# Mutating a nanobody against a C_GCAxxG_C_C family protein

The target, a C_GCAxxG_C_C family protein from Desulfovibrionaceae: MSCAQALATTYADLVGLREEQAKALASGFGLGMGRKQTCGALTVALMLSGLAGKGDACASLMDAFEKEMGSTQCAFFVDQFGYSRCRDLLRFVSRQLNERAFG

The starting nanobody: DVQLVESGGGLVQAGGSLRLSCAASGFTFRPFAMYWGRQAPGKGREWVSGIRWSDDDIAYASSVKGRFTISRDNAKNTLYLQMNNLKPEDTALYYCVKPRRIVIFPEDVDLDDAYWGQGTQVTVSS

Co-folded model of the target and the binder:
């Protein structure tokens, strides 16, 4: 299960998704949508925020992610660190979701 | 109103078994990692075991690994602890613990920022 899928399935109940729906929706965002572009965890966080009625804060979340993690792009992390930063990215994004939408 | 109600404690001889239950209410249960903690006489609170919303990420304190089994039933909002081969040092008040926030990795929980139940007493005689 990718980082994007792990995030989506964790919050599925809070946004009215079944676990399998959450997995399916998140499946296309691994490895920066397969092209090392926007981090899949970040993309899924934006989708979850939208489902929670907080989609209007997407630029703020993107800015906070870039400031704290250094980039929004998967290439920045993978090319320098492989997958060793995935847990840190998930931790940051989960905290942002808790503060902004669920908590 | 988060409520955590532990049950199943009691007096048991060393080598015996007990099964603890925690009935949870007042929150959406599935997304939260859940934990058992304990407090032995004259000691501070101690982490015992934690389990993710799915049962695919489980951790135990080294002192109970191999003897205790944590599990959960998300349909019944219930957390369990099966305790086998009990020892006198397992004597403690056992608590069901819910983190305040969703924690995506169980090891990241802040047990000082969590909800603790009233506890159920486990007493193991030698």
């Amino acid at each position: 299960m990718s980082c994007a899928q792990a995030l989506a399935t964790t919050y599925a109940d809070l946004v009215g998704l079944r676990e399998e729906q959450a997995k399916a929706l998140a499946s296309g965002f691994g490895l920066g949508m397969g092209r090392k572009q926007t981090c899949g965890a970040l993309t899924v966080a934006l989708m979850l925020s939208g489902l929670a009625g907080k989609g209007d804060a997407c630029a703020s979340l993107m800015d906070a992610f870039e400031k704290e993690m250094g980039s929004t792009q998967c290439a920045f992390f993978v090319d320098q660190f492989g997958y060793s930063r995935c847990r840190d990215l998930l931790r940051f994004v989960s905290r942002q979701l808790n503060e902004r939408a669920f908590g | 109103d988060v409520q955590l109600v532990e049950s199943g404690g009691g007096l048991v001889q060393a080598g015996g078994s007990l099964r603890l239950s925690c009935a949870a209410s007042g929150f959406t249960f599935r997304p939260f990692a859940m934990y058992w903690g304990r407090q032995a006489p004259g000691k501070g609170r101690e982490w015992v075991s934690g389990i993710r919303w799915s049962d695919d990420d489980i951790a135990y304190a080294s002192s109970v690994k191999g003897r205790f089994t944590i599990s959960r039933d998300n349909a019944k909002n219930t957390l369990y602890l099966q305790m086998n081969n009990l020892k006198p040092e397992d004597t403690a008040l056992y608590y069901c613990v819910k983190p305040r926030r969703i924690v995506i990795f169980p090891e990241d929980v802040d047990l000082d920022d969590a909800y603790w139940g009233q506890g159920t007493q486990v007493t193991v005689s030698s």

The site is largely helical. The binder's CDR1 and CDR2 loops meet target residues between Thr9 and Glu19, while CDR3 reaches target Tyr11 and the stretch from Arg87 to Asn98. Numbering is sequential along each chain.

Nothing here is measured; all structures and binding effects are a model's predictions. Each trial mutates the parent, the best binder so far.

## P31F

Problem: Pro31 in CDR1 rests against target Leu14. Would P31F outcompete the parent?

Solution: No, it is predicted to lose badly, with no reliable binding pose. The loop may need proline's compact, rigid ring.

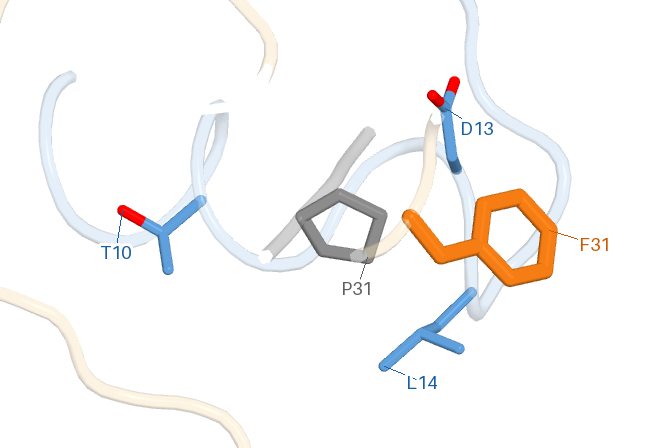
P31F near target Thr10, Asp13 and Leu14, with the old side chain gray, the new orange and target residues blue. The close-ups each come from a single predicted structure, whose polar contacts are dashed; the text follows the consensus of the predictions, so the two can differ.

## T28S + D56G

Problem: Thr28 in CDR1 touches target Asp13 and Leu14; Asp56 in CDR2 has no lasting contact. Is T28S + D56G a better or worse binder to order?

Solution: Neither; predicted binding is about the same. Neither new residue holds the target, and binder Trp53 loses its hydrogen bond to target Thr10, so the lost contacts seem dispensable.

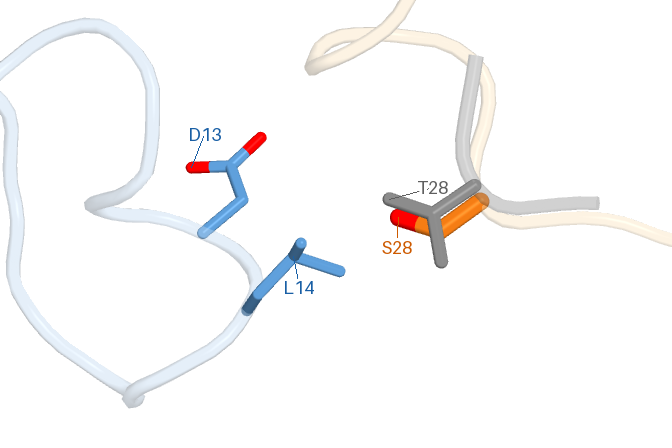
T28S near target Asp13 and Leu14.

## I104V + D108K

Problem: In CDR3, Ile104 touches target Ser94, and Asp108 forms a salt bridge with target Arg91. Does I104V + D108K lower binding?

Solution: Yes, predicted binding drops sharply, and no dependable pose emerges. Lysine may repel the arginine, though neither mutation is isolated.

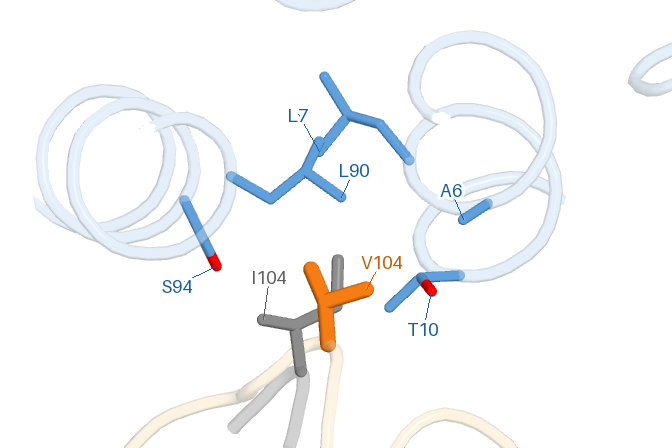
I104V near target Ala6, Leu7, Thr10, Leu90 and Ser94.

## V103P + D112N

Problem: Val103 and Asp112 in CDR3 lack stable target contacts. Is binding worse or better with V103P + D112N?

Solution: Worse, as modelled, with an uncertain pose. Direct contacts don't explain this; proline may distort the loop.

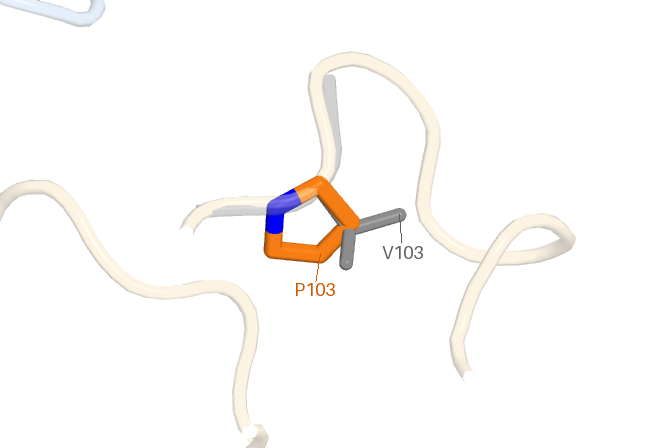
V103P, with no target residue close enough to draw.

## R100K + I104V

Problem: In CDR3, Arg100 has no regular partner, while Ile104 meets target Ser94. Claim: R100K + I104V beats the parent. Agree or disagree?

Solution: Disagree; it is predicted to bind worse and cannot be placed reliably. Both losing variants with valine at 104 hint that isoleucine's extra carbon matters, but each carries another mutation.

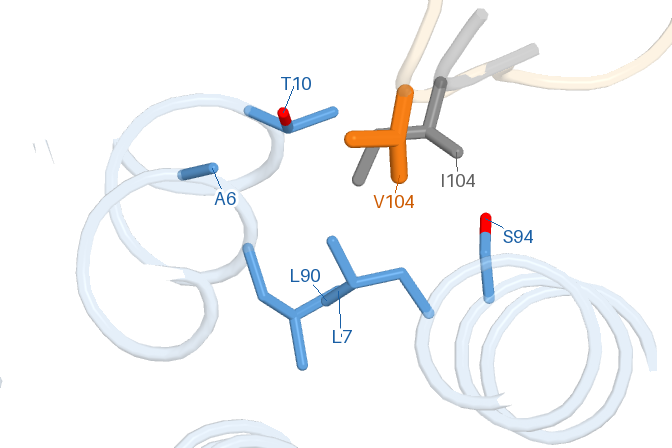
I104V near target Ala6, Leu7, Thr10, Leu90 and Ser94.

## W53L

Problem: Trp53 in CDR2 lies against target Thr9, Thr10 and Glu19, hydrogen bonding to Thr10. Would W53L outcompete the parent?

Solution: Yes, it is predicted to, and it becomes the parent. Leu53 touches only target Thr10, but binder Arg52 gains a hydrogen bond to that threonine, and Ile104 reaches target Arg91. The smaller side chain may let its neighbors settle closer.

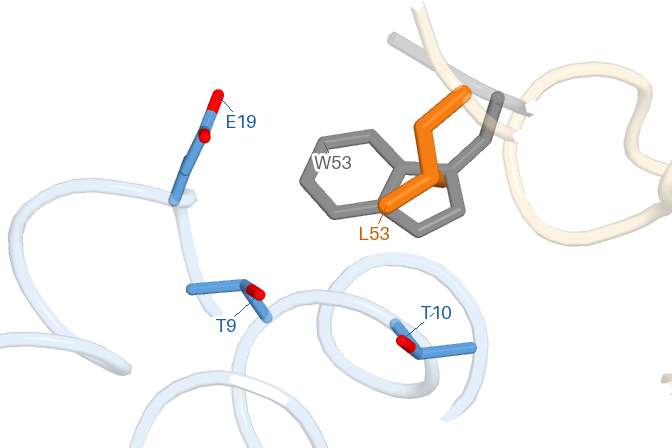
W53L near target Thr9, Thr10 and Glu19.

## F32Y + S54R

Problem: Neither Phe32 in CDR1 nor Ser54 in CDR2 consistently touches the target. Would ordering F32Y + S54R get us a better or worse binder?

Solution: Neither; computed binding is about the same. Tyr32 stays unengaged, while Arg54 forms a salt bridge with target Glu19, perhaps barely repaying the cost of shedding water.

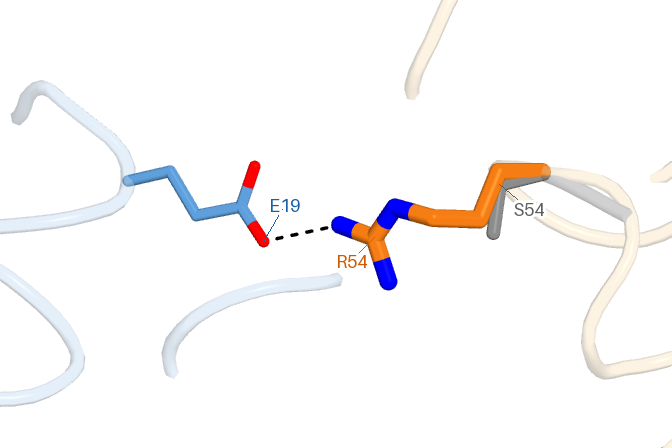
S54R near target Glu19.

## I104P + D108L

Problem: Ile104 now nestles among target Leu7, Thr10, Leu90, Arg91 and Ser94, and Asp108 pairs with target Arg91. If we introduce I104P + D108L, does binding go down?

Solution: Yes, steeply in the prediction, with no trustworthy pose. Proline may spoil the packing, and leucine cannot form a salt bridge; either could be responsible.

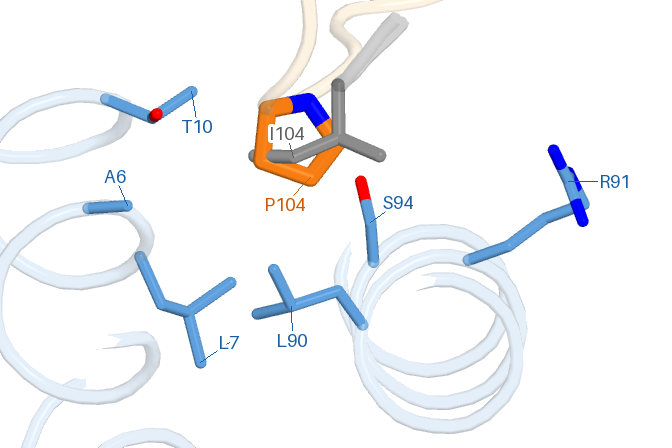
I104P near target Ala6, Leu7, Thr10, Leu90, Arg91 and Ser94.

## D108T

Problem: Asp108 sets its negative charge against target Arg91. Is binding worse or better with D108T?

Solution: Far worse, as predicted, and the pose is unresolved. This lone mutation suggests that a neutral hydroxyl cannot replace the carboxylate.

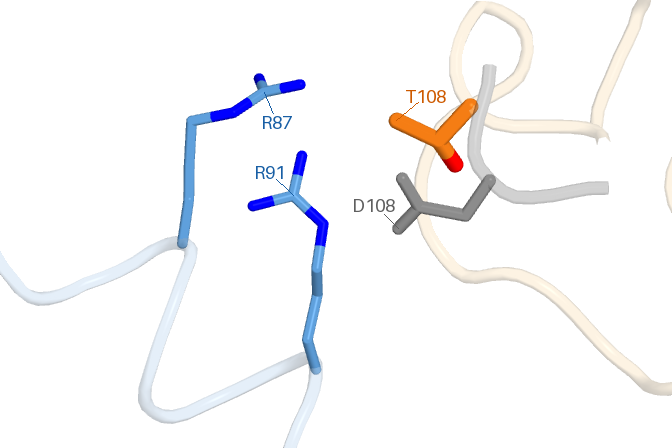
D108T near target Arg87 and Arg91.

## I102V + P106I

Problem: In CDR3, Ile102 touches target Tyr11 and its backbone hydrogen bonds to target Asn98; Pro106 has no lasting contact. Claim: I102V + P106I beats the parent. Agree or disagree?

Solution: Agree; it is predicted to bind far better and becomes the parent. Val102 keeps the same contacts and Ile106 adds none, so contacts don't explain the gain. The loop may sit more comfortably, through either mutation or both.

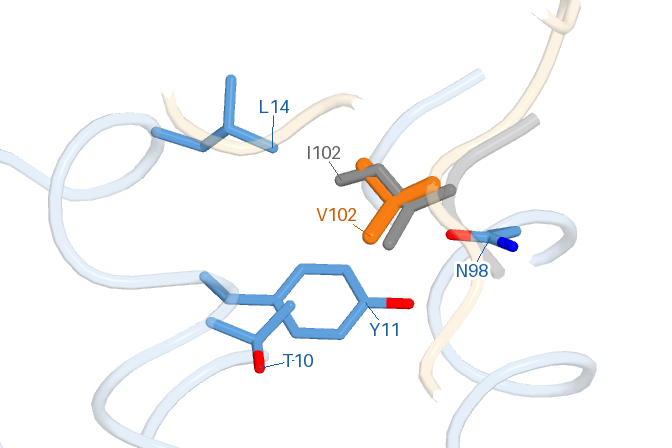
I102V near target Thr10, Tyr11, Leu14 and Asn98.

## V102F + F105Q

Problem: Binder Val102 meets target Tyr11 and Asn98, while Phe105 lies across target Arg87, Leu90 and Arg91. Would V102F + F105Q outcompete the parent?

Solution: No, it is expected to lose heavily, and no convincing pose appears. Phenylalanine may crowd position 102, or glutamine may sacrifice hydrophobic packing at 105.

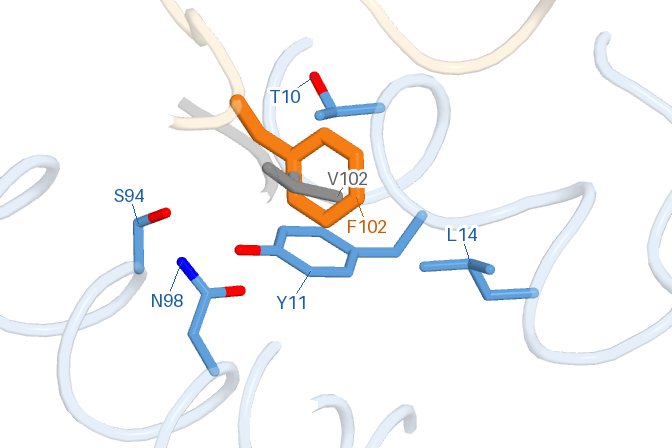
V102F near target Thr10, Tyr11, Leu14, Ser94 and Asn98.

## V102L

Problem: Val102 leans on target Tyr11, its backbone bonded to target Asn98. If we order V102L, should we expect better or worse binding?

Solution: Much worse, by prediction. Leu102 keeps both contacts and adds target Thr10 and Leu14. However, binder Thr28, Arg30 and Leu53 lose their respective contacts with target Leu14, Thr9 and Thr10. Leucine branches farther from the backbone than valine or isoleucine and may displace the other loops.

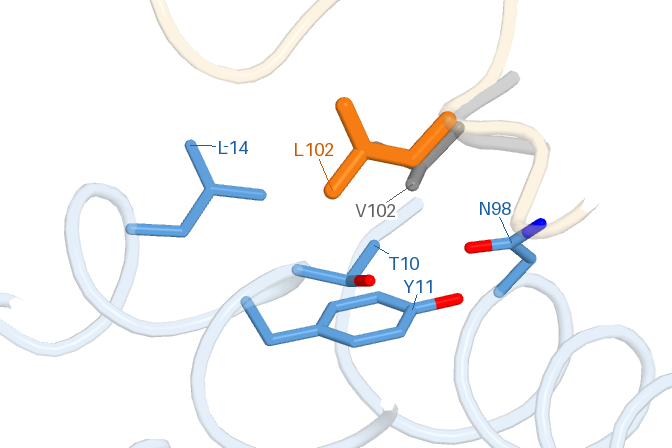
V102L near target Thr10, Tyr11, Leu14 and Asn98.

## R30H

Problem: Arg30 in CDR1 forms salt bridges with target Asp13 and Glu19 and hydrogen bonds to the backbone of target Thr9. Does R30H lower binding?

Solution: Yes, predicted binding falls sharply. His30 retains only target Asp13, through packing and a hydrogen bond. Shorter and mostly neutral, histidine probably cannot span both acids.

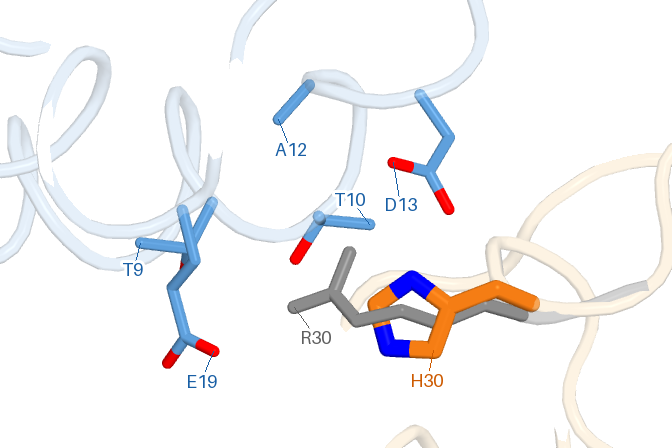
R30H near target Thr9, Thr10, Ala12, Asp13 and Glu19.

## R52N + L53V

Problem: In CDR2, Arg52 hydrogen bonds to target Thr10, and Leu53 presses against it. Is binding worse or better with R52N + L53V?

Solution: Far worse, as modelled. Neither new residue holds the target, and binder Thr28 loses target Leu14. Both replacements may be too short, though their effects aren't separated.

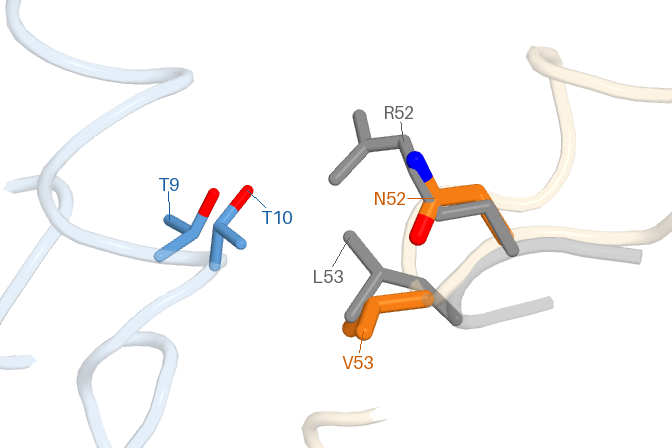
R52N + L53V near target Thr9 and Thr10.

## P31K

Problem: Pro31 now touches target Asp13 and Leu14. Claim: P31K beats the parent. Agree or disagree?

Solution: Disagree; predicted binding is far worse. Lys31 keeps only target Asp13. Binder Thr28 loses target Leu14, and Arg30 loses its bonds to target Thr9 and Glu19. As with phenylalanine, removing proline may unsettle CDR1.

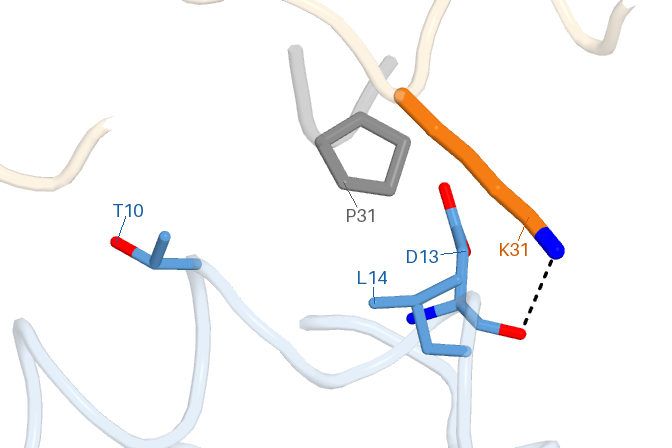
P31K near target Thr10, Asp13 and Leu14.

## V102Y + F105W

Problem: Val102 contacts target Tyr11 and Asn98, and Phe105 covers target Arg87, Leu90 and Arg91. Would V102Y + F105W outcompete the parent?

Solution: No, it is predicted to fall far behind, without a credible pose. Crowding at 102 would fit the earlier trials, but tryptophan may also be too large.

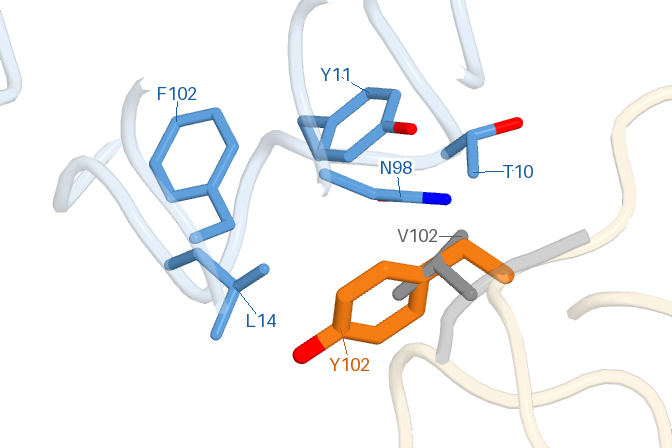
V102Y near target Thr10, Tyr11, Leu14, Asn98 and Phe102.

## D108E

Problem: Asp108 sits against target Arg91 in a salt bridge. Is D108E a better or worse binder to order?

Solution: Worse; predicted binding drops. Glu108 keeps the bridge, and binder Val102 gains target Thr10 and Leu14, but binder Thr28, Arg30 and Leu53 lose the same contacts as with V102L. The longer acid may shift the whole binder.

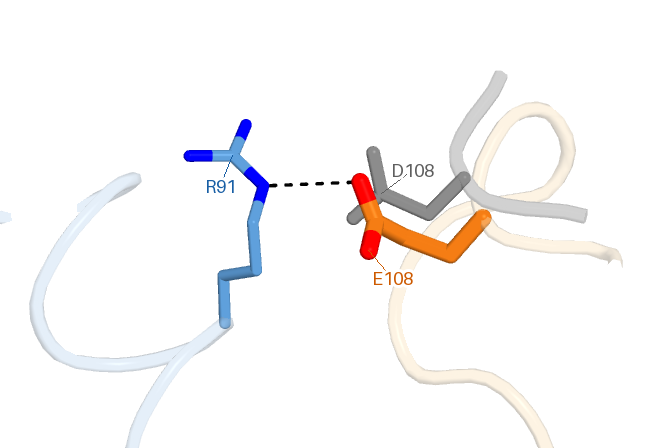
D108E near target Arg91.

## What this target wants

The best design carries W53L + I102V + P106I: DVQLVESGGGLVQAGGSLRLSCAASGFTFRPFAMYWGRQAPGKGREWVSGIRLSDDDIAYASSVKGRFTISRDNAKNTLYLQMNNLKPEDTALYYCVKPRRVVIFIEDVDLDDAYWGQGTQVTVSS

It is predicted to bind far better than the start, with moderate confidence in its interface.

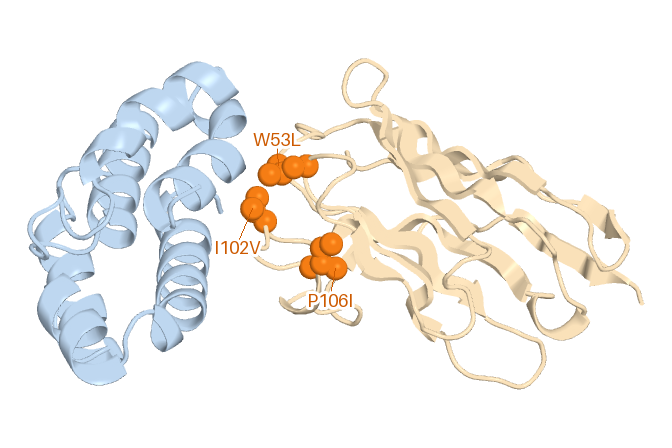
The final complex, with the target pale blue, the binder pale orange and side chains that differ from the start as orange spheres.

The predictions favor matched charges: a long, positive Arg30 facing target Asp13 and Glu19, and a short, negative Asp108 facing target Arg91. Binder Glu107 pairs with target Arg87 and Arg91, and Arg101 meets target Asn98 and Gly103, though neither is tested.

For packing, they favor a rigid Pro31 against target Leu14, a medium-sized Leu53 beside hydrogen-bonding Arg52 at target Thr10, and a compact, beta-branched Val102 at target Tyr11, accompanied by Ile106. Hydrophobic Ile104 and Phe105 around target Leu90 appear worth keeping, although that evidence comes from paired mutations.

They disfavor leucine or aromatics at binder position 102, replacing Pro31 or Asp108, shortening Arg30, and shortening 52 and 53 together. An added contact is no sure gain in predicted binding, especially when other loops lose theirs.